User: Which surface of the target does the binder cover?

The target is an actinomycete acetyltransferase: MMRDLTVFPAAAGDGDVVGEIHAESWKAAYAGFFAPRFFAEAVRHRRGKWHDVLAAAGSPGGDTEGDPGGDTGGDTGGDTGGTVLLAAAGGRPLAFSYFGSAPAAPESAEIFGFYAHPAGWGSGVAGALMTATLDEMRESGVRRVHLWTLRDTPRSRRFYAKCGFAESGEVRDHDFGDGHPITQVEYALTLR

The starting design is a 63-residue minibinder: MSYLINRLRALVRGRRPKEEVKKFLRKVPKENREALIRWLEKQAKKYPPLKEELEEYIEVLRR

Here is the predicted structure of the unmutated complex.
Amino acid sequence: MMRDLTVFPAAAGDGDVVGEIHAESWKAAYAGFFAPRFFAEAVRHRRGKWHDVLAAAGSPGGDTEGDPGGDTGGDTGGDTGGTVLLAAAGGRPLAFSYFGSAPAAPESAEIFGFYAHPAGWGSGVAGALMTATLDEMRESGVRRVHLWTLRDTPRSRRFYAKCGFAESGEVRDHDFGDGHPITQVEYALTLR
Amino acid sequence: MSYLINRLRALVRGRRPKEEVKKFLRKVPKENREALIRWLEKQAKKYPPLKEELEEYIEVLRR
């Protein structure tokens, strides 16, 4: 079947669409990392959080490189004013990226989230989304992009490597809110 | 000029309300408008679902 892939910035009304992708991708990929009750709450939170994120995107009140400072517990430092792109296959949104400035270094950006709905795995939607994400960053003058992924997610790590990222050598433990930190590894890419 | 393009990029990428974007565009000095129009034309080709919205912005810049 021939695929029709499109990528575009998420509209303010797309909170439920982004939330479904986030929740379903988490359910498919991360259930084994958490106790079931915590995981159910974590998925519910990720399903519901995107209306506020989209409302803040590009806000003039906090547009110092798209970081207006509306942080809540568990959010990355680029939550407010960051960009959300959607990628659709056959008109169905099946992946999203969420990215913004990295506060620690000039000309640096972070991908805070990169998720594909399980129905979109193997469709090319994730690849098209990453191409557009990196292009947006390049156009903004970004020279270095990084992301953190769970160490024990080989599918995700292979995907990032295929996209040109390499492990930076940095490792951290991240507590998702259940008191049991999980190891993350940093992947980085220099943009030309 | 890079300030103006960067500000418009943030507004478009963040899908800010049309009237907020149009308010910004009405304040752009006349001599700077053609560069923004060209940038918006590129975005409309890059992101087809935004084409109608971005053409409204081009119209504001052209008066």

Advisor: It covers the target's strand from Val7 to Pro9 and the loop after it, the stretch from Ala55 to Ser59, Thr83 on another strand, and an acidic helix bearing Asp135, Glu136, Glu139 and Ser140. All structures and binding outcomes here are computed, and none is measured.

User: The first trial changes binder Ala10 to Tyr and Arg16 to Asn. Does predicted binding go down?

Advisor: Yes, sharply, and the model cannot place the binder reliably. In the starting design, Ala10 on helix 1 grazes target Gly58, while loop residue Arg16 hydrogen-bonds to the backbone of target Ala55 and Ala57. Asn may be too short for that, or Tyr too bulky. The start remains the running best.

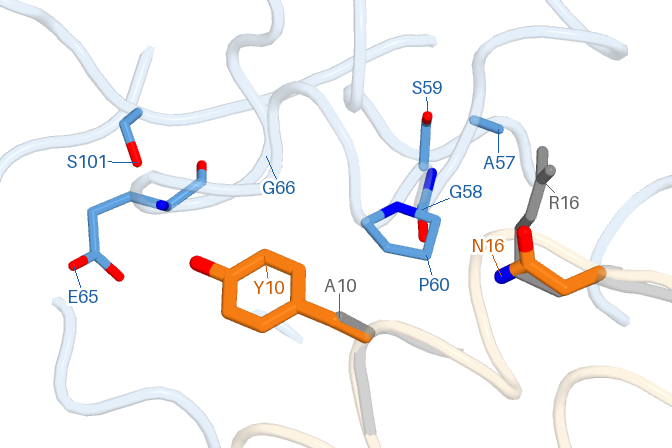
Binder Arg16 to Asn and Ala10 to Tyr, overlaid on the earlier pose near target Ala57 to Pro60, with old side chains gray, new ones orange and target residues blue. Here and below, any dashes link polar atoms that lie close in one sampled model; the description keeps to bonds found in a majority of the models.

User: Are Glu20 to Lys, Tyr47 to Lys and Leu50 to Phe together an improvement or a regression?

Advisor: A large predicted regression, with no dependable pose, so they are dropped. Binder Glu20 has no steady contact, but Leu50 on helix 4 rests against target Pro9. Loop residue Tyr47 covers target Val7 to Pro9 and hydrogen-bonds to Glu136. Losing its broad ring is a plausible cause.

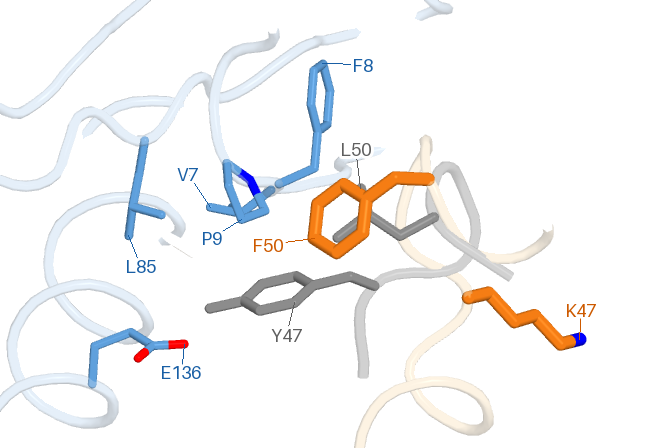
Binder Tyr47 to Lys and Leu50 to Phe, overlaid on the earlier pose beside target Val7, Phe8, Pro9 and Glu136.

User: Tighter or looser after Glu20 to Asp and Leu50 to His?

Advisor: Much looser in the prediction, with uncertain placement, so neither stays. Binder position 20, on helix 2, keeps its charge, which points suspicion at His50. A polar ring may suit target Pro9 less well than leucine does.

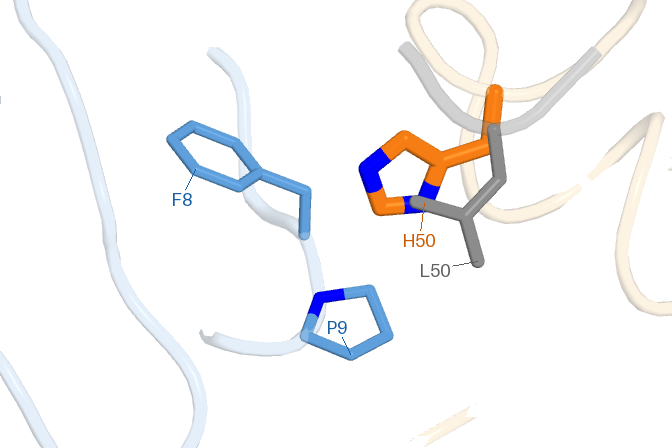
Binder Leu50 to His near target Phe8 and Pro9.

User: Is binding preserved with Arg15 to Lys and Leu50 to Val?

Advisor: No, it is predicted to fall steeply, without a trustworthy pose, and both are discarded. Binder loop residue Arg15 lies against target Pro9 and Ala11 and hydrogen-bonds to the Pro9 backbone. Lys lacks its flat guanidinium group and Val is shorter than Leu, so either could weaken the hold around that proline.

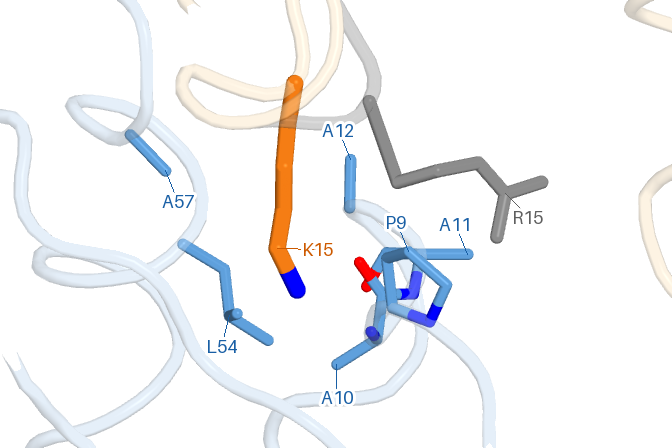
Binder Arg15 to Lys, overlaid on the earlier pose beside target Pro9 to Ala12.

User: True or false: Arg13 to Ile with Pro49 to Trp binds less tightly than the running best.

Advisor: True in the model, which finds no convincing pose, so the start stands. Binder Arg13, on helix 1, hydrogen-bonds to target Thr83 and Ser140 and forms a salt bridge with Glu136. Pro49, on helix 4, touches target Phe8. Ile cannot make those polar bonds and Trp adds considerable bulk, but their effects cannot be separated.

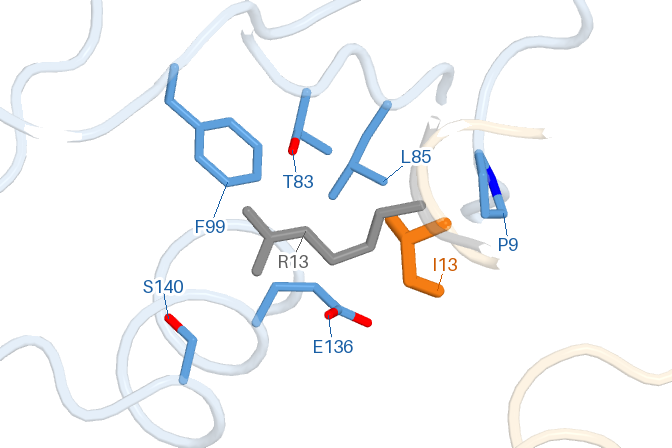
Binder Arg13 to Ile among target Thr83, Leu85, Glu136 and Ser140.

User: Arg13 to Leu and Pro49 to Gln: keep or toss?

Advisor: Keep both, since predicted binding improves. Binder Leu13 sits against target Thr83 and Glu136, and Gln49 still meets target Phe8. Binder Arg9 gains contact with target Ser140, while Tyr47 loses its packing against target Glu136 but keeps the hydrogen bond. Arginine's polar bonds at position 13 thus appear dispensable, perhaps because leucine fits without the cost of burying a charge.

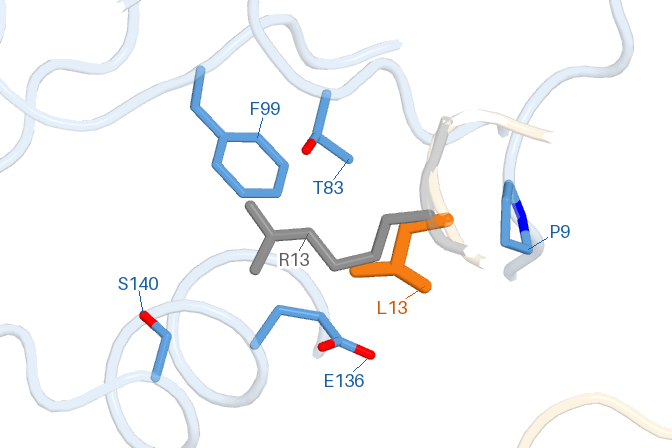
Binder Arg13 to Leu near target Thr83, Glu136 and Ser140.

User: Does binding drop after Ile5 to Lys and Ala10 to Lys?

Advisor: No, it is predicted to rise, and both join the running best. On binder helix 1, position 5 has no steady contact either way. Ala10 skims target Gly58 and Thr80, and Lys10 only skims Gly58. These contacts don't explain the gain, though added positive charge may suit this acidic target.

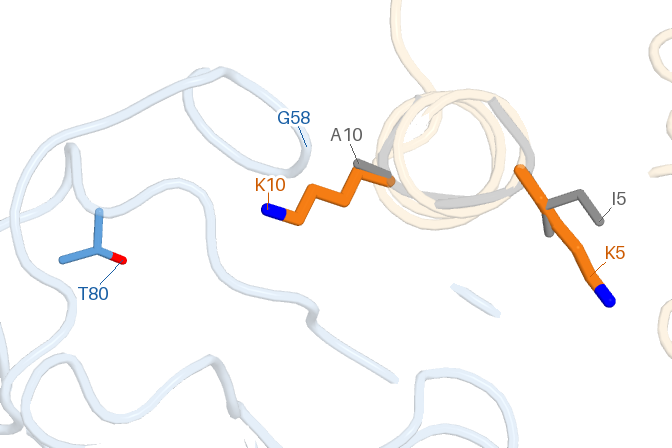
Binder Ala10 to Lys and Ile5 to Lys, with target Gly58 and Thr80.

User: Do Leu11 to Met and Lys23 to Arg make an improvement or a regression?

Advisor: A predicted improvement, so both carry forward. Binder position 11, on helix 1, brushes target Gly58 before and after, and position 23, on helix 2, has no lasting contact. The contacts offer no explanation.

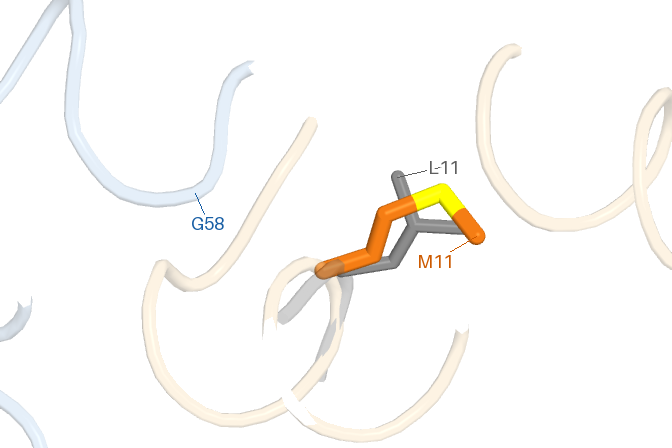
Binder Leu11 to Met near target Gly58.

User: Tighter or looser with Gln49 to Val and Leu54 to Ala?

Advisor: Tighter, the model says, making this the running best. Binder Val49 retains the contact with target Phe8, where a small nonpolar side chain may suit the aromatic ring. Position 54, also on helix 4, makes no steady contact, and binder Leu13 loses touch with target Thr83.

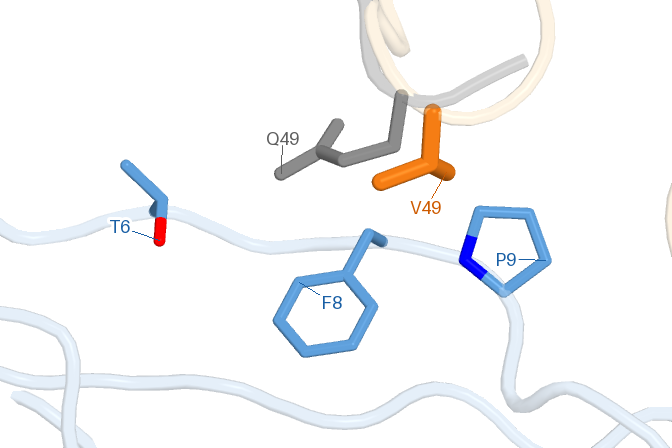
Binder Gln49 to Val beside target Thr6, Phe8 and Pro9.

User: Is binding preserved after Glu19 to Asp, Trp39 to Val and Glu53 to Ala?

Advisor: Preserved and improved in the prediction, so all are kept. These positions, on binder helices 2, 3 and 4, have no steady target contact, yet the interface adjusts. Binder Lys42 gains a salt bridge to target Glu139, Leu13 regains target Thr83, and Val49 moves from target Phe8 to Pro9. Binder Arg9 leaves target Ser140, and Arg15 loses its backbone hydrogen bond. The benefit is probably indirect, perhaps through how the helices settle.

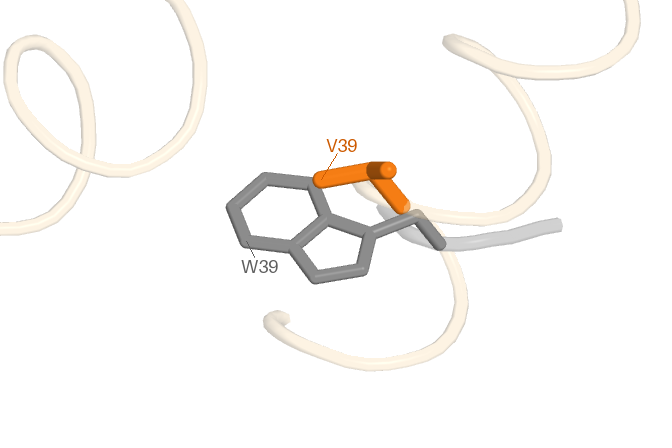
Binder Trp39 to Val, with no target residue close enough to draw.

User: True or false: Arg15 to Lys with Lys42 to Phe binds less tightly than the running best.

Advisor: True, by a wide predicted margin, so neither is kept. Binder Lys15 keeps target Ala11 but loses Pro9, as does Val49. Phe42, on helix 3, touches target Glu139 but cannot pair with its charge. Binder Lys46 picks up that salt bridge and Arg16 gains target Ser59, apparently without making up the loss.

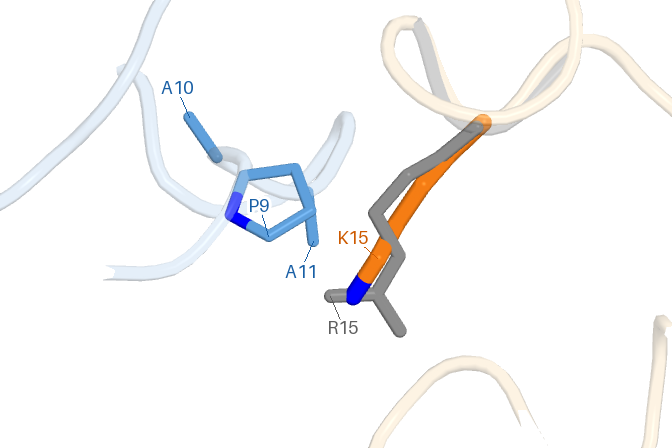
Binder Arg15 to Lys beside target Pro9, Ala10 and Ala11.

User: Arg7 to Lys, Leu13 to Lys and Lys46 to Ala: keep or toss?

Advisor: Toss, as computed binding worsens greatly. Binder Lys7 sits closer against target Pro60, Lys13 adds a salt bridge to target Glu136, and Arg15 recovers its backbone bond. But Ala46, on helix 3, gives up salt bridges to target Asp135 and Glu136, and Val49 leaves target Pro9. Removing the charge facing the acidic helix is a likely cost.

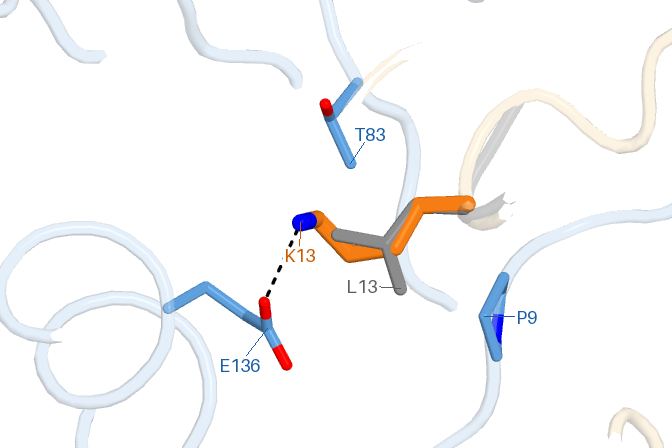
Binder Leu13 to Lys near target Pro9, Thr83 and Glu136.

User: Does binding go down with Met11 to Phe, Leu13 to Ile and Arg15 to Gln?

Advisor: Yes, the prediction is weaker, so the running best stands. Binder Phe11 reaches target Pro60, Ile13 adds target Pro9 and Leu85, and Arg9 gains a salt bridge to target Glu139. Gln15 bonds to the target's Ala10 backbone but lets go of Pro9. Binder Val49 also leaves that proline, and Lys10 loses a backbone bond to target Ser59. The new contacts seem worth less than those they replace.

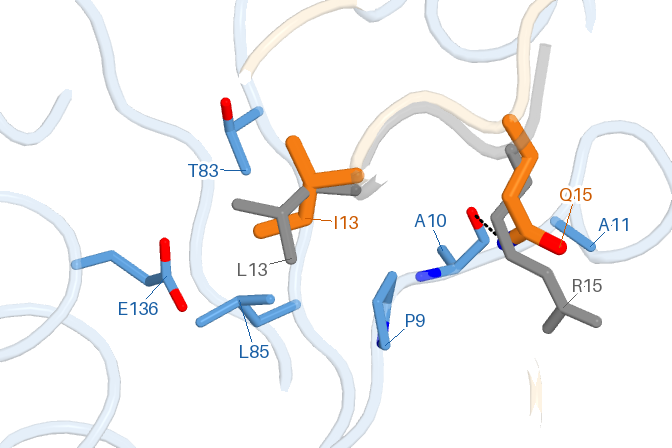
Binder Leu13 to Ile and Arg15 to Gln near target Pro9 to Ala11, Thr83, Leu85 and Glu136.

User: Improvement or regression for Arg9 to Gln, Gly14 to Arg and Tyr47 to Asp?

Advisor: A major predicted regression with no reliable pose, so all are dropped. On binder helix 1, Arg9 normally hydrogen-bonds to the target's Glu139 backbone, and Gly14 grazes target Ala57 and Gly58, where Arg might crowd. Asp47 removes the ring and could put negative charge beside target Glu136. Any of these might contribute.

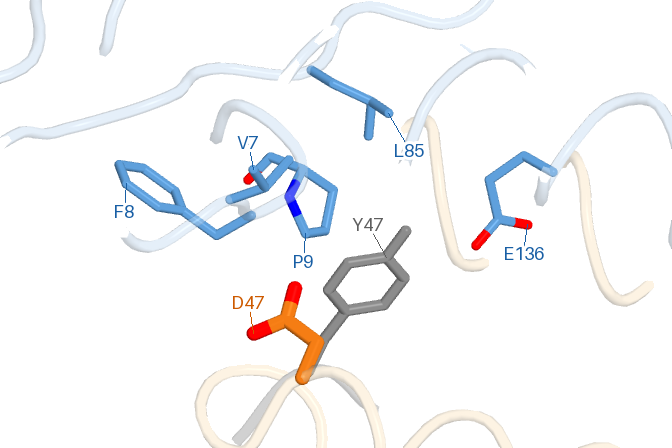
Binder Tyr47 to Asp, overlaid on the earlier pose near target Val7 to Pro9 and Glu136.

User: Tighter or looser after Lys10 to Ala and Arg16 to Gly?

Advisor: Looser in the model, so both are set aside. In the running best, binder Lys10 now lies along target Gly58 and Gly81, hydrogen-bonds to the Ser59 backbone and forms a salt bridge with Asp79. Ala10 loses these, and Gly16 loses the backbone bonds to target Ala55 and Ala57. The binder shifts, bringing Met11 and Glu20 against target Pro60. Long basic side chains seem to hold this region better.

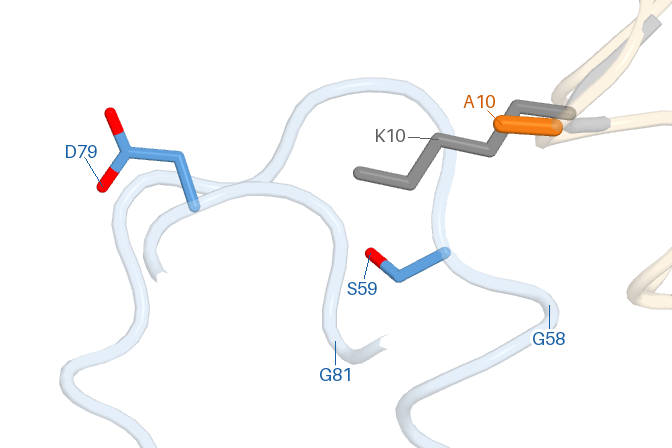
Binder Lys10 to Ala near target Gly58, Ser59, Asp79 and Gly81.

User: Is binding preserved with Arg15 to Lys and Tyr47 to His?

Advisor: No, it is predicted to be greatly reduced, with doubtful placement, so neither stays. Both original binder residues touch target Pro9. His is aromatic, but smaller than Tyr, and may not span from there to target Glu136. Lys15 appears in other losing variants, so His cannot take the blame alone.

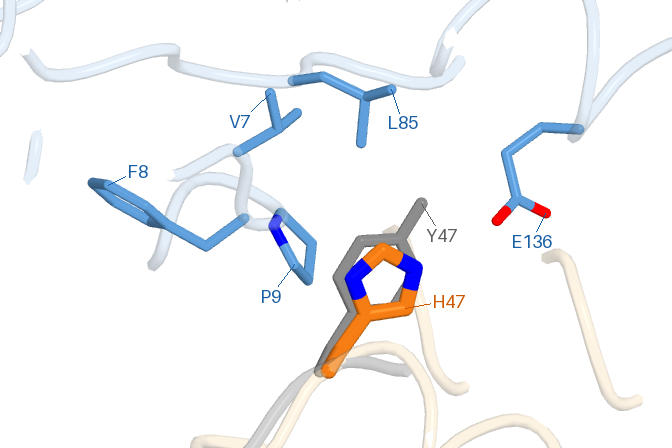
Binder Tyr47 to His, overlaid on the earlier pose near target Val7 to Pro9 and Glu136.

User: True or false: Lys10 to Ser with Leu13 to Val binds less tightly than the running best.

Advisor: True, as modelled, and both are dropped. Binder Ser10 merely brushes target Gly58, losing the bonds to Ser59 and Asp79. Val13 trades target Thr83 and Glu136 for Pro9, which Val49 leaves. Although binder Lys46 gains a salt bridge to target Glu139, the shorter side chains probably lack the needed reach.

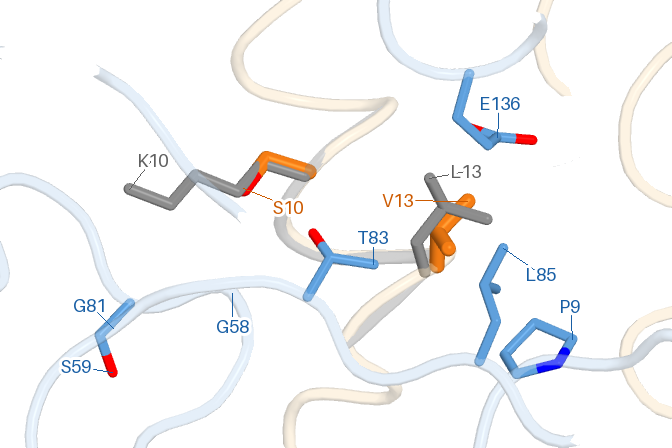
Binder Leu13 to Val and Lys10 to Ser near target Pro9, Gly58, Ser59, Thr83 and Glu136.

User: Gly14 to Met and Glu20 to Lys: keep or toss?

Advisor: Toss, because predicted binding worsens. Binder Met14 presses against target Ala57, Gly58 and Gly81, while Lys20 loses a faint contact with target Pro60. The pose shifts, costing binder Lys10 its hold on target Gly58 and Ser59, and Arg16 its bond to target Ala55. Bulk at position 14 may displace these neighbours.

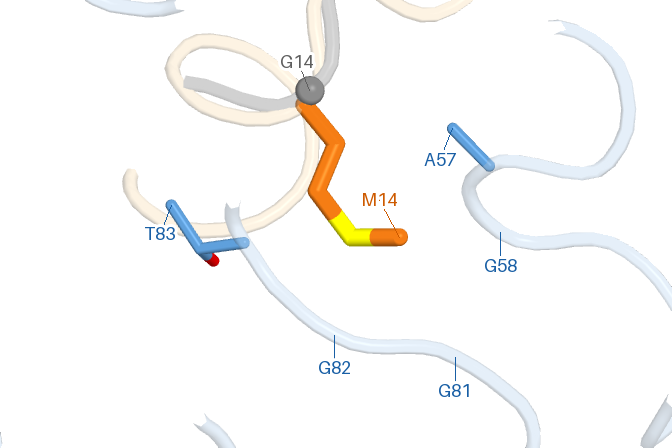
Binder Gly14 to Met near target Ala57, Gly58 and Gly81.

User: Which design is best overall?

Advisor: The one completed by Glu19 to Asp, Trp39 to Val and Glu53 to Ala. It is predicted to bind far better than the start, with a confidently modelled interface.

Its sequence is: MSYLKNRLRKMVLGRRPKDEVKRFLRKVPKENREALIRVLEKQAKKYPVLKEAAEEYIEVLRR

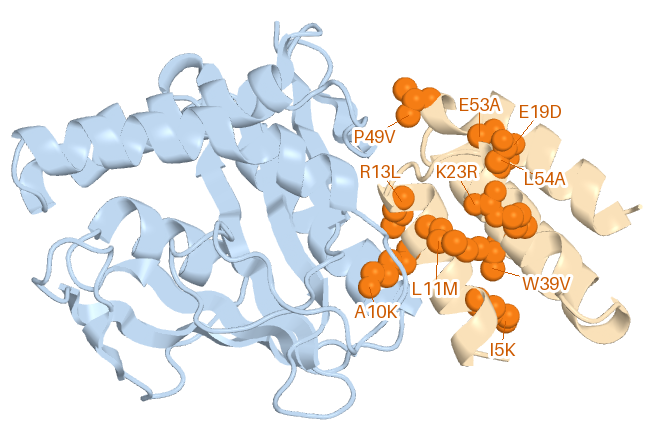
The final complex, with the target pale blue, the binder pale orange and side chains that differ from the start as orange spheres.

User: What does this target want from a binder?

Advisor: Every trial combines changes, so individual preferences are inferences. Around target Pro9, the predictions favor binder Tyr47, whose ring covers the strand while it bonds to target Glu136, supported by Arg15 and nonpolar Val49 and Leu50. Against target Thr83 and Glu136, they favor Leu13.

Elsewhere they favor long basic side chains. Binder Lys42 and Lys46 pair with target Asp135, Glu136 and Glu139, and Lys10 with target Asp79. Binder Arg9, Lys10 and Arg16 also bond to the target's backbone, as does Asn6 at target Ser140.

The predictions disfavor replacing binder Tyr47, Arg15 or Leu50, even with similar residues, shortening the basic side chains, or adding bulk at Gly14. Extra contacts are best avoided when they cost the hold on target Pro9 or the Ala55 to Ser59 backbone.